# Mutating a minibinder against complement C1q-like protein 3

The starting design is a 68-residue minibinder modelled against complement C1q-like protein 3 from Euacanthomorphacea, possibly a single domain of that protein.

Target sequence: MFCFLSSEKPKVAFYAGLTNAGQLGPYNTDITLNYSKVFTNIGNAYNPSTGFFTAPVKGVYNLQFTVFGYYASNSGVYVYKNNQKIMLNWERNSNDLVPEYFTNSLVLELTAGDVIYLVLPSGNSIFDDVNNYSTFSGSLLFTL

Starting binder: GYRMLYKDEYEYDLEVEVNGVWYRVLAFQSKEDPDDIYVQVFIPEDAEDLTDEVLEKIKEIVIKIVLQ

Computed backbone of the complex, before any changes:
């Protein structure tokens, strides 16, 4: 048995932008999104080389992402936990002349080693530049 | 099949059933352009082998409900 009287709580938070290069996609296959512009990575749980957030401890986490679609009628992402899709987001737009933008979040109970990442589905596109329109972020709310 | 859990003029909260699995769906219709919708689908942990065909069927059902 253990007792916590004055131990520090784990600090886990990240915030990253997708790219400065403009549009990604459409591709003929699903592509894992590597959010390479890292602004915050306390606890080093986000890996910009893979695009993976890995929960370092059992706890409740908030994950948030913003998708900006500039040139395509369909802008969507899959949210994966480990090897399973847990959420699908898409936007249907009848007019390619209007940029599209959505933000969504998840509050998840995760165990140590669980991986969360975003995938651009085949045939979809996403846009980002120096203004950080497309982002991925998250934090540990509390341990369990 | 589907079950409507909540609806107002621009927001839909429903469950959609495909192959015996129920998916929670939130759909939001643009006030300024009613043909534009944004959709979130929550995939239950017990759903196995999600295919593109199942995902497209969910989309088709949601579009029919929201866009008539």

The binder's fourth strand runs alongside a target strand, with backbone hydrogen bonds pairing binder I37, V39, V41 and I43 with target R92, W90, L88 and I86. The binder's first helix also meets the target, placing L55 against target Y78, K59 against target W90, and I63 and L67 against target R92.

All structures and effects here are computed, and none is confirmed by experiment. Each step mutates the binder and is judged against the parent sequence, the best design up to that point.

## Step 1: I63R

I63R is predicted to be deleterious, so the parent sequence stays. The helix isoleucine rests against target R92, whereas the mutant cannot be placed reliably. Bringing one arginine up to another plausibly exchanges a nonpolar contact for charge repulsion.

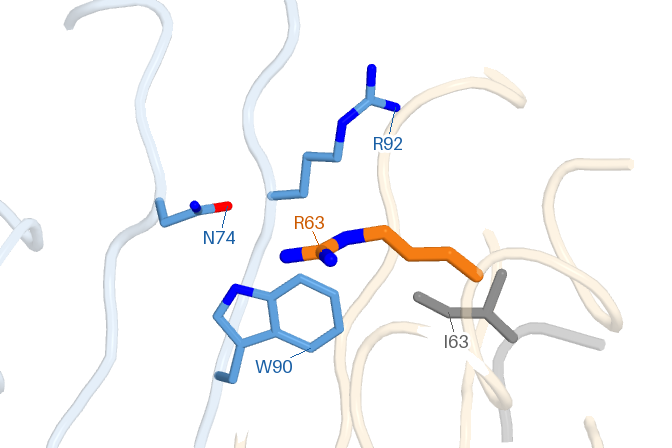
I63R near target N74, W90 and R92, with the old side chain gray, the new one orange and target residues blue. Each close-up shows one of several predicted models, with close polar atoms joined by dashes; the discussion ignores those that don't recur across predictions.

## Step 2: F42G

F42G reduces predicted binding and is dropped. The phenylalanine, on the pairing strand, covers target M87; with glycine, the binder's position becomes uncertain. Glycine has no side chain to shield the methionine and may also loosen the strand.

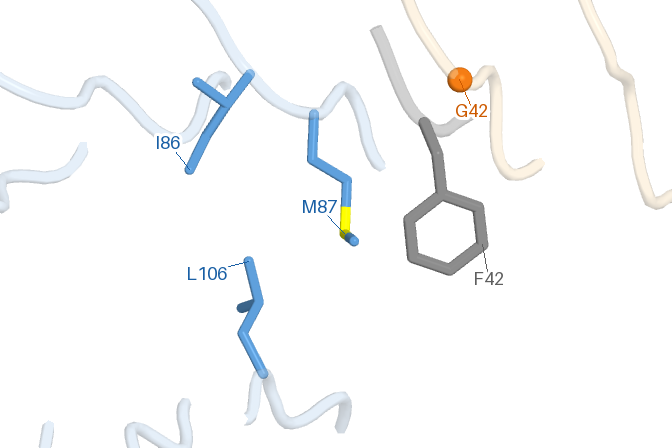
F42G with target I86, M87 and L106.

## Step 3: L67E

L67E is predicted to be neutral and is not kept. The leucine, at the helix end, touches target R92. Glutamate could in principle pair with that arginine, but the modelled pose is too doubtful to support a salt bridge.

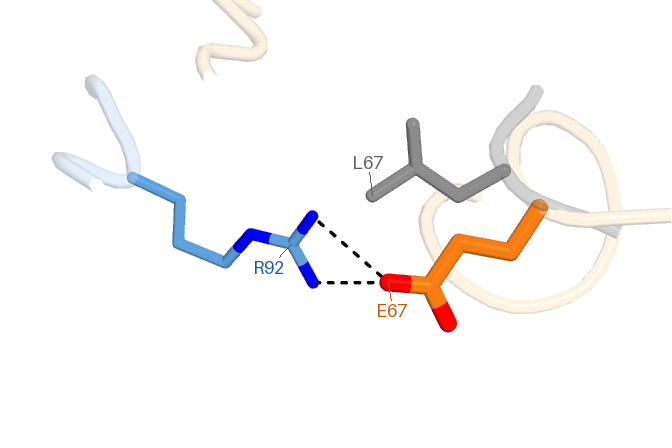
L67E beside target R92.

## Step 4: D36R

With D36R, predicted binding is unchanged, as is the parent sequence. The loop aspartate contacts target N93 and hydrogen bonds to target S94. Arginine instead bonds to target N93 and forms salt bridges with target E91 and E100. Meanwhile binder Y38 loses its hydrogen bonds to target N89 and N104, so the changes may cancel.

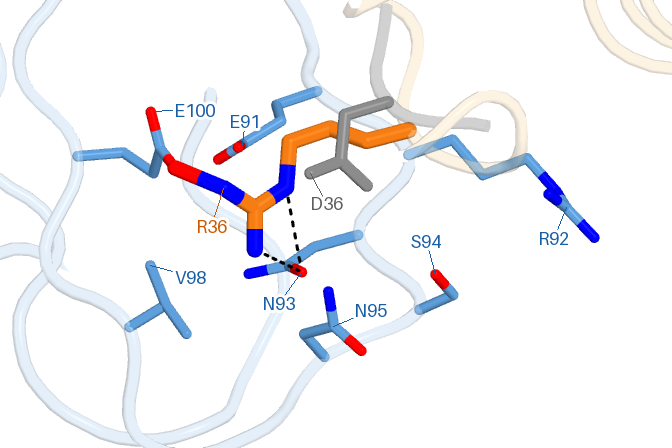
D36R among target E91, N93, S94 and E100.

## Step 5: D36R and K59A

Together, D36R and K59A give a predicted loss and are discarded. No trustworthy pose emerges. Because D36R alone is neutral in this parent, suspicion falls on K59A: lysine's long chain lies against target W90, and alanine is probably too short to replace it.

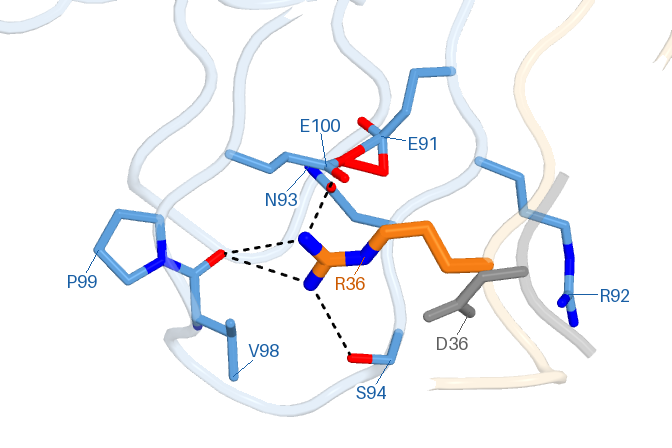
D36R in the double mutant, near target E91, R92 and E100.

## Step 6: Y38W

Y38W leaves predicted binding unchanged and is set aside. The strand tyrosine hydrogen bonds to target N89 and N104 and leans on target F102. Tryptophan gives up both bonds but spreads across target E91, E100 and F102, perhaps compensating with its broader ring.

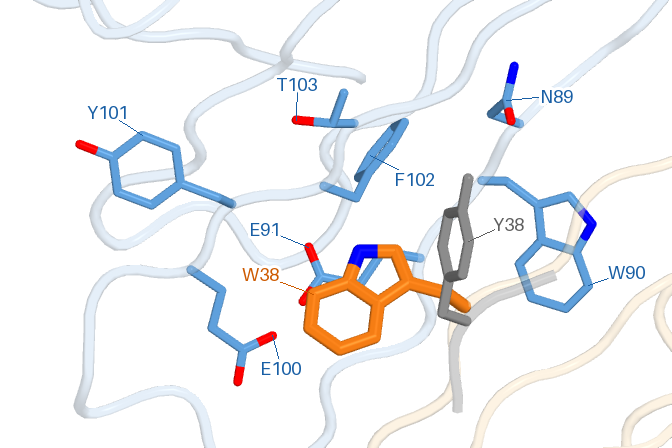
Y38W with target N89, E91, E100 and F102.

## Step 7: K59Y

K59Y is neutral in the prediction and is not adopted. Tyrosine preserves the helix contact with target W90 and also reaches target R92. However, binder D35 and I37 lose backbone hydrogen bonds to that arginine, and binder D36 approaches the like charges of target E91 and D96, possibly offsetting the added contact.

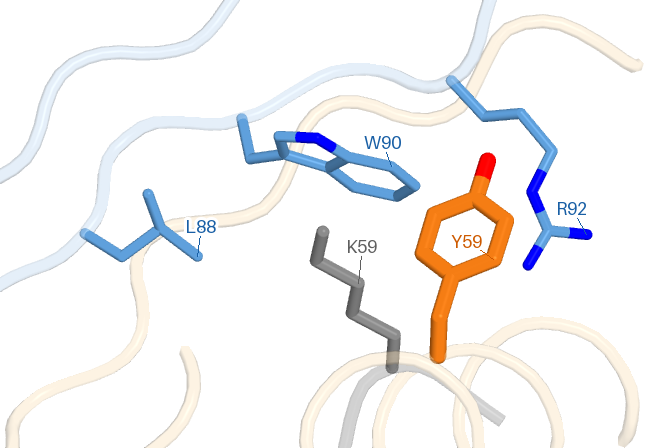
K59Y near target L88, W90 and R92.

## Step 8: Y38Q

Y38Q makes the binder neither more nor less likely to bind, by the model, and the parent stands. Glutamine touches target F102 but lacks tyrosine's bonds to target N89 and N104. Neither those bonds nor the aromatic ring appears essential.

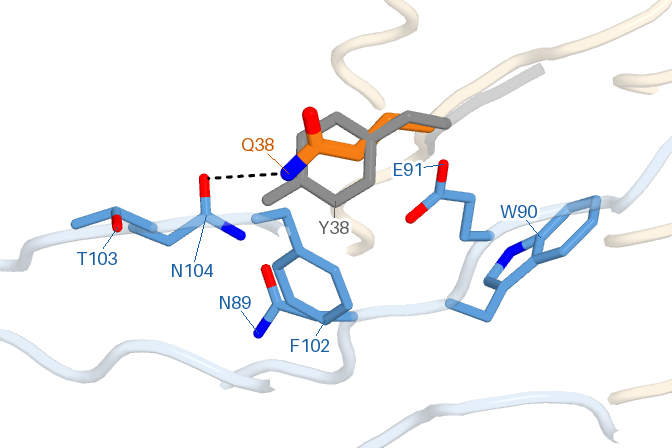
Y38Q beside target N89, F102 and N104.

## Step 9: V41R

With V41R the modelled interaction gets weaker, so valine stays. In mid-strand, valine pairs with the backbone of target L88 and nestles against its side chain. The mutant has no dependable pose, probably because a long, charged residue fits this nonpolar site poorly.

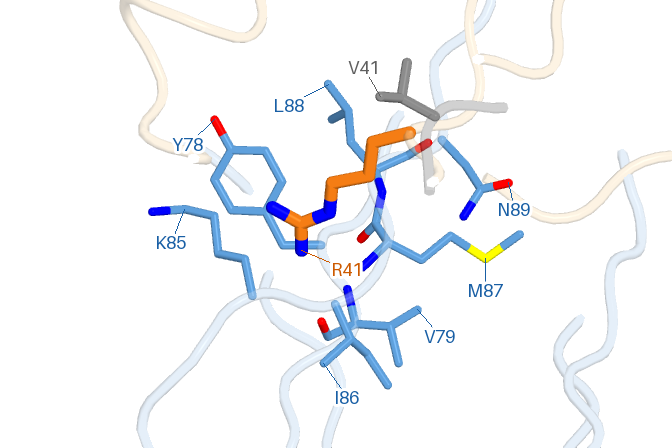
V41R, laid onto the parent's pose, near target Y78, I86 and L88.

## Step 10: Y38S

Y38S is predicted to be neutral and is left behind. Serine trades tyrosine's contacts with target N89, F102 and N104 for one with target E91, while binder A47 gains a backbone hydrogen bond to target Q84. Even a small side chain seems adequate here.

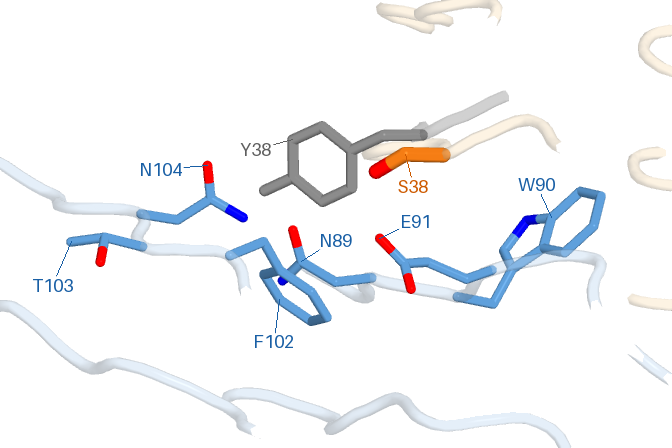
Y38S with target N89, E91, F102 and N104.

## Step 11: D52H

D52H is predicted to be beneficial and joins the parent sequence. The helix aspartate has no consistent target contact, and histidine only grazes target S122. Elsewhere, binder D33 gains a hydrogen bond to target N95, binder Y38 loses one to target N104, and binder I63 and L67 leave target R92. These scattered shifts do not clearly explain the gain.

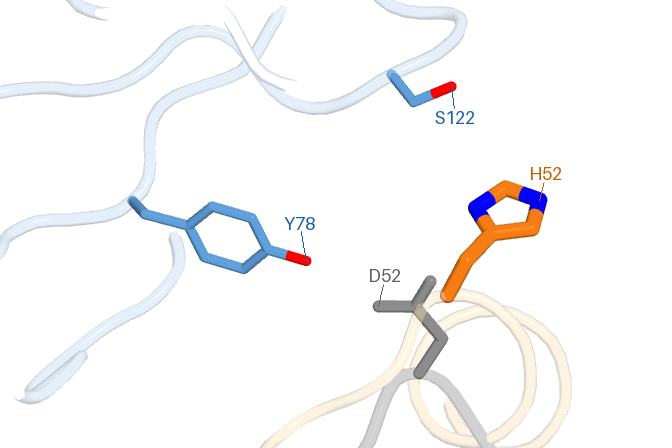
D52H near target Y78 and S122.

## Step 12: Q40Y

Q40Y brings a large predicted loss and is rejected. Glutamine sits on the pairing strand against target M87, and the tyrosine variant cannot be positioned with confidence. A rigid ring may fit badly where the flexible amide is accommodated.

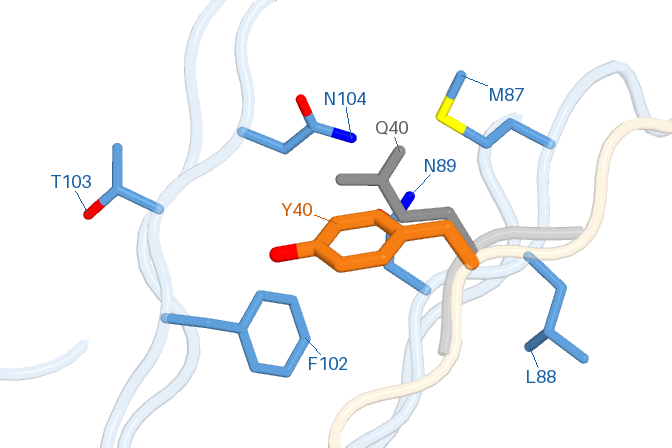
Q40Y among target M87, N89, F102 and N104.

## Step 13: Y38R

Predicted binding is unchanged by Y38R, so tyrosine remains. Arginine keeps the contacts with target E91 and F102 and loses the hydrogen bond to target N89. No salt bridge appears despite the neighbouring glutamate, showing that nearby opposite charges need not pair.

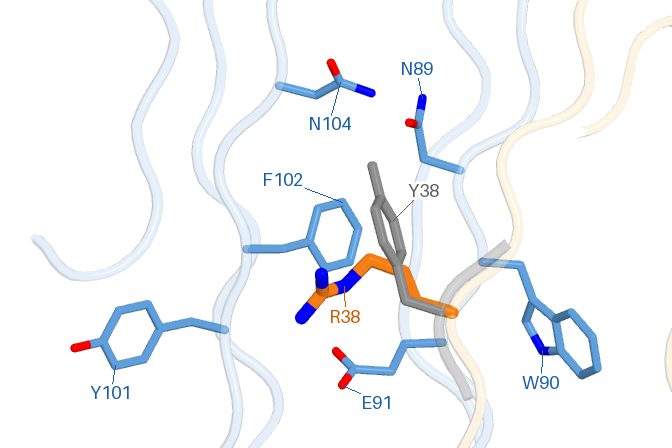
Y38R beside target N89, E91 and F102.

## Step 14: V39L

V39L makes the design far more likely to bind, by the model, and is carried forward with D52H. Both side chains lie against target W90, with the backbone pairing intact. Leucine's longer reach may fit the indole ring more snugly. Binder I63 also regains contact with target R92, while binder I37 loses its contact with target W90.

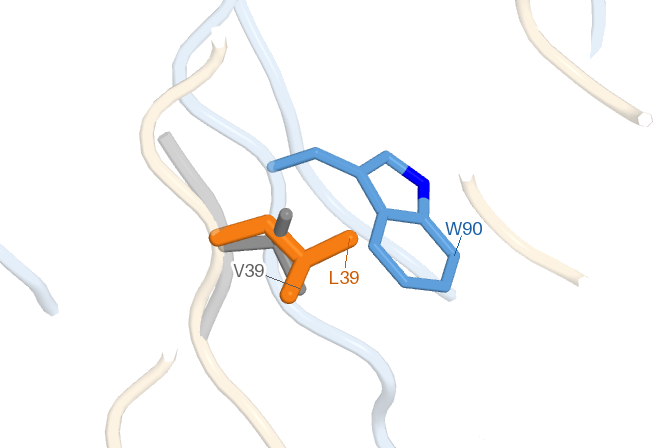
V39L against target W90.

## Step 15: L50F

L50F has a neutral predicted effect and is not retained. Phenylalanine preserves this loop position's side-chain contact and backbone hydrogen bond with target K85, and extends to target Y78. Binder L55 loses its own contact with that tyrosine, so one residue may simply replace the other.

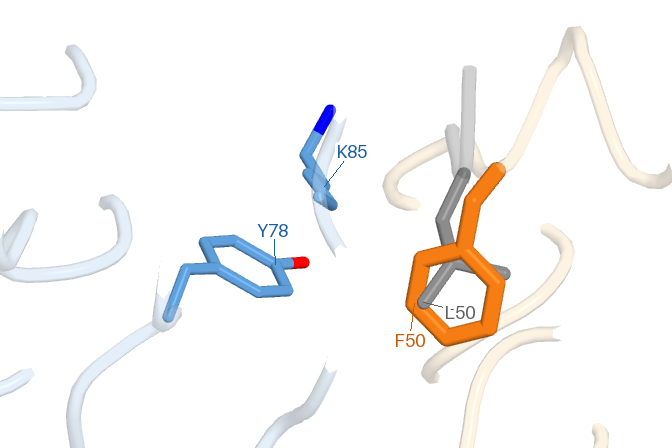
L50F with target Y78 and K85.

## Step 16: E45L and L55I

Combining E45L and L55I is predicted to be strongly deleterious, and neither is kept. Loop residue 45 brushes target Q84 before and after, and as leucine also skims target I86. Isoleucine 55 still meets target Y78 and adds target K85, while binder I63 loses target R92. These modest changes neither explain the loss nor single out one mutation.

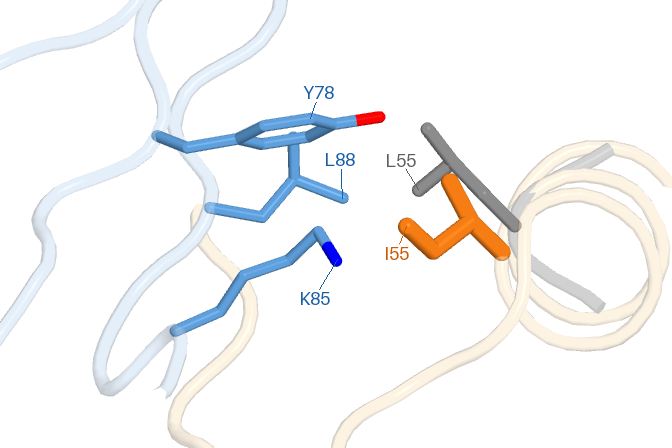
L55I near target Y78, K85 and L88.

## Step 17: Q40L and I63M

With Q40L and I63M, predicted binding is greatly reduced, and the parent stands. Leucine keeps the contact with target M87 and adds target N89; methionine retains target W90 but loses target R92. As with Q40Y, removing the amide near target asparagines may be costly, but the two mutations cannot be separated.

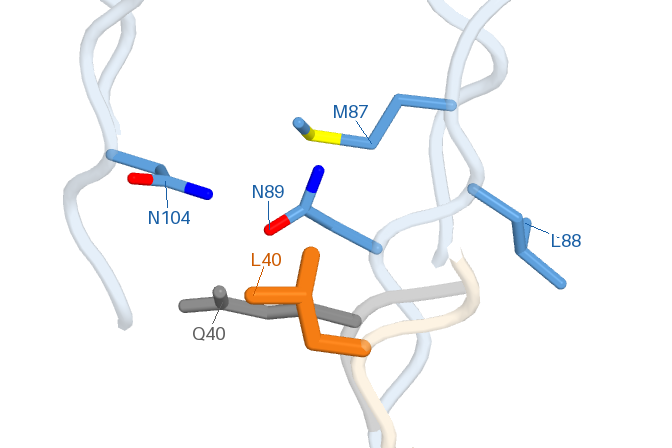
Q40L among target M87, L88, N89 and N104.

## Step 18: D36R and L55V

D36R with L55V yields a predicted gain, and both enter the parent sequence. Aspartate 36 bonds to target S94 but sits near the like charge of target E100; arginine forms salt bridges with target E91 and E100. Valine 55 maintains the contact with target Y78. Better charge matching is a plausible cause, but D36R alone is neutral in an earlier parent and L55V is never tested alone, so credit belongs to the pair.

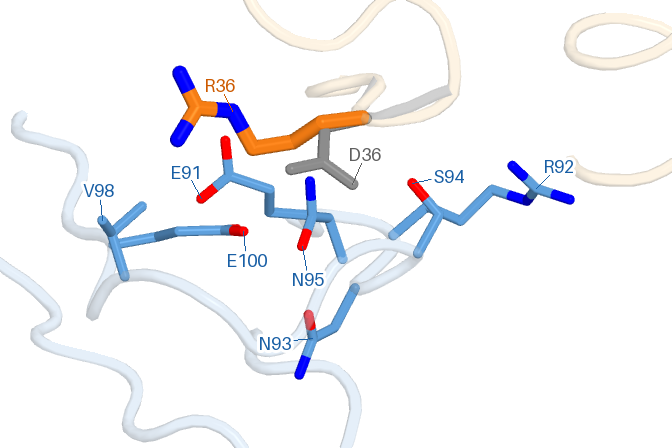
D36R with target E91, S94 and E100.

## The resulting design

The best design carries D36R, V39L, D52H and L55V. Its modelled interface is confident, and its predicted binding is much improved over the start.

Final binder: GYRMLYKDEYEYDLEVEVNGVWYRVLAFQSKEDPDRIYLQVFIPEDAEDLTHEVVEKIKEIVIKIVLQ

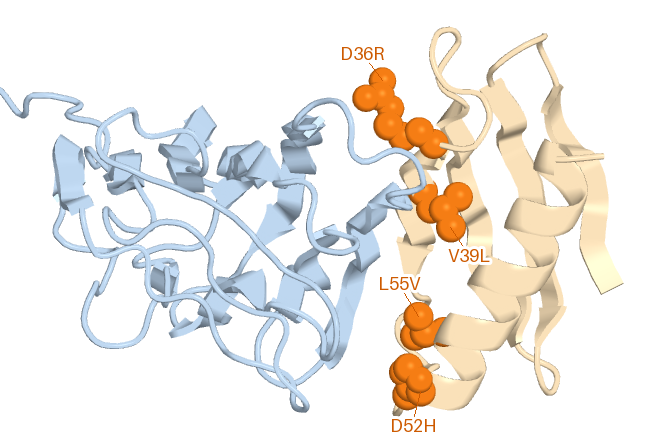
The final complex, with the target pale blue, the binder pale orange and side chains that differ from the start as orange spheres.

## What this target wants

The predictions favor a binder strand whose positions 37, 39, 41 and 43 pair with the backbone of target R92, W90, L88 and I86. Nonpolar side chains suit its core: leucine at 39 against target W90, valine at 41 against target L88 and phenylalanine at 42 over target M87. Glutamine is preferred at binder position 40, whereas position 38 tolerates aromatic, polar and positively charged residues.

On the binder helix, the model favors a sizeable side chain at 59 beside target W90, isoleucine at 63 against target W90 and R92, and histidine at 52, for unclear reasons. Arginine at 36, facing target E91 and E100, is favored in combination with valine at 55 against target Y78.

The predictions argue against arginine at binder position 41 or 63, glycine at 42, tyrosine at 40 and probably alanine at 59, as well as the pairs E45L with L55I and Q40L with I63M.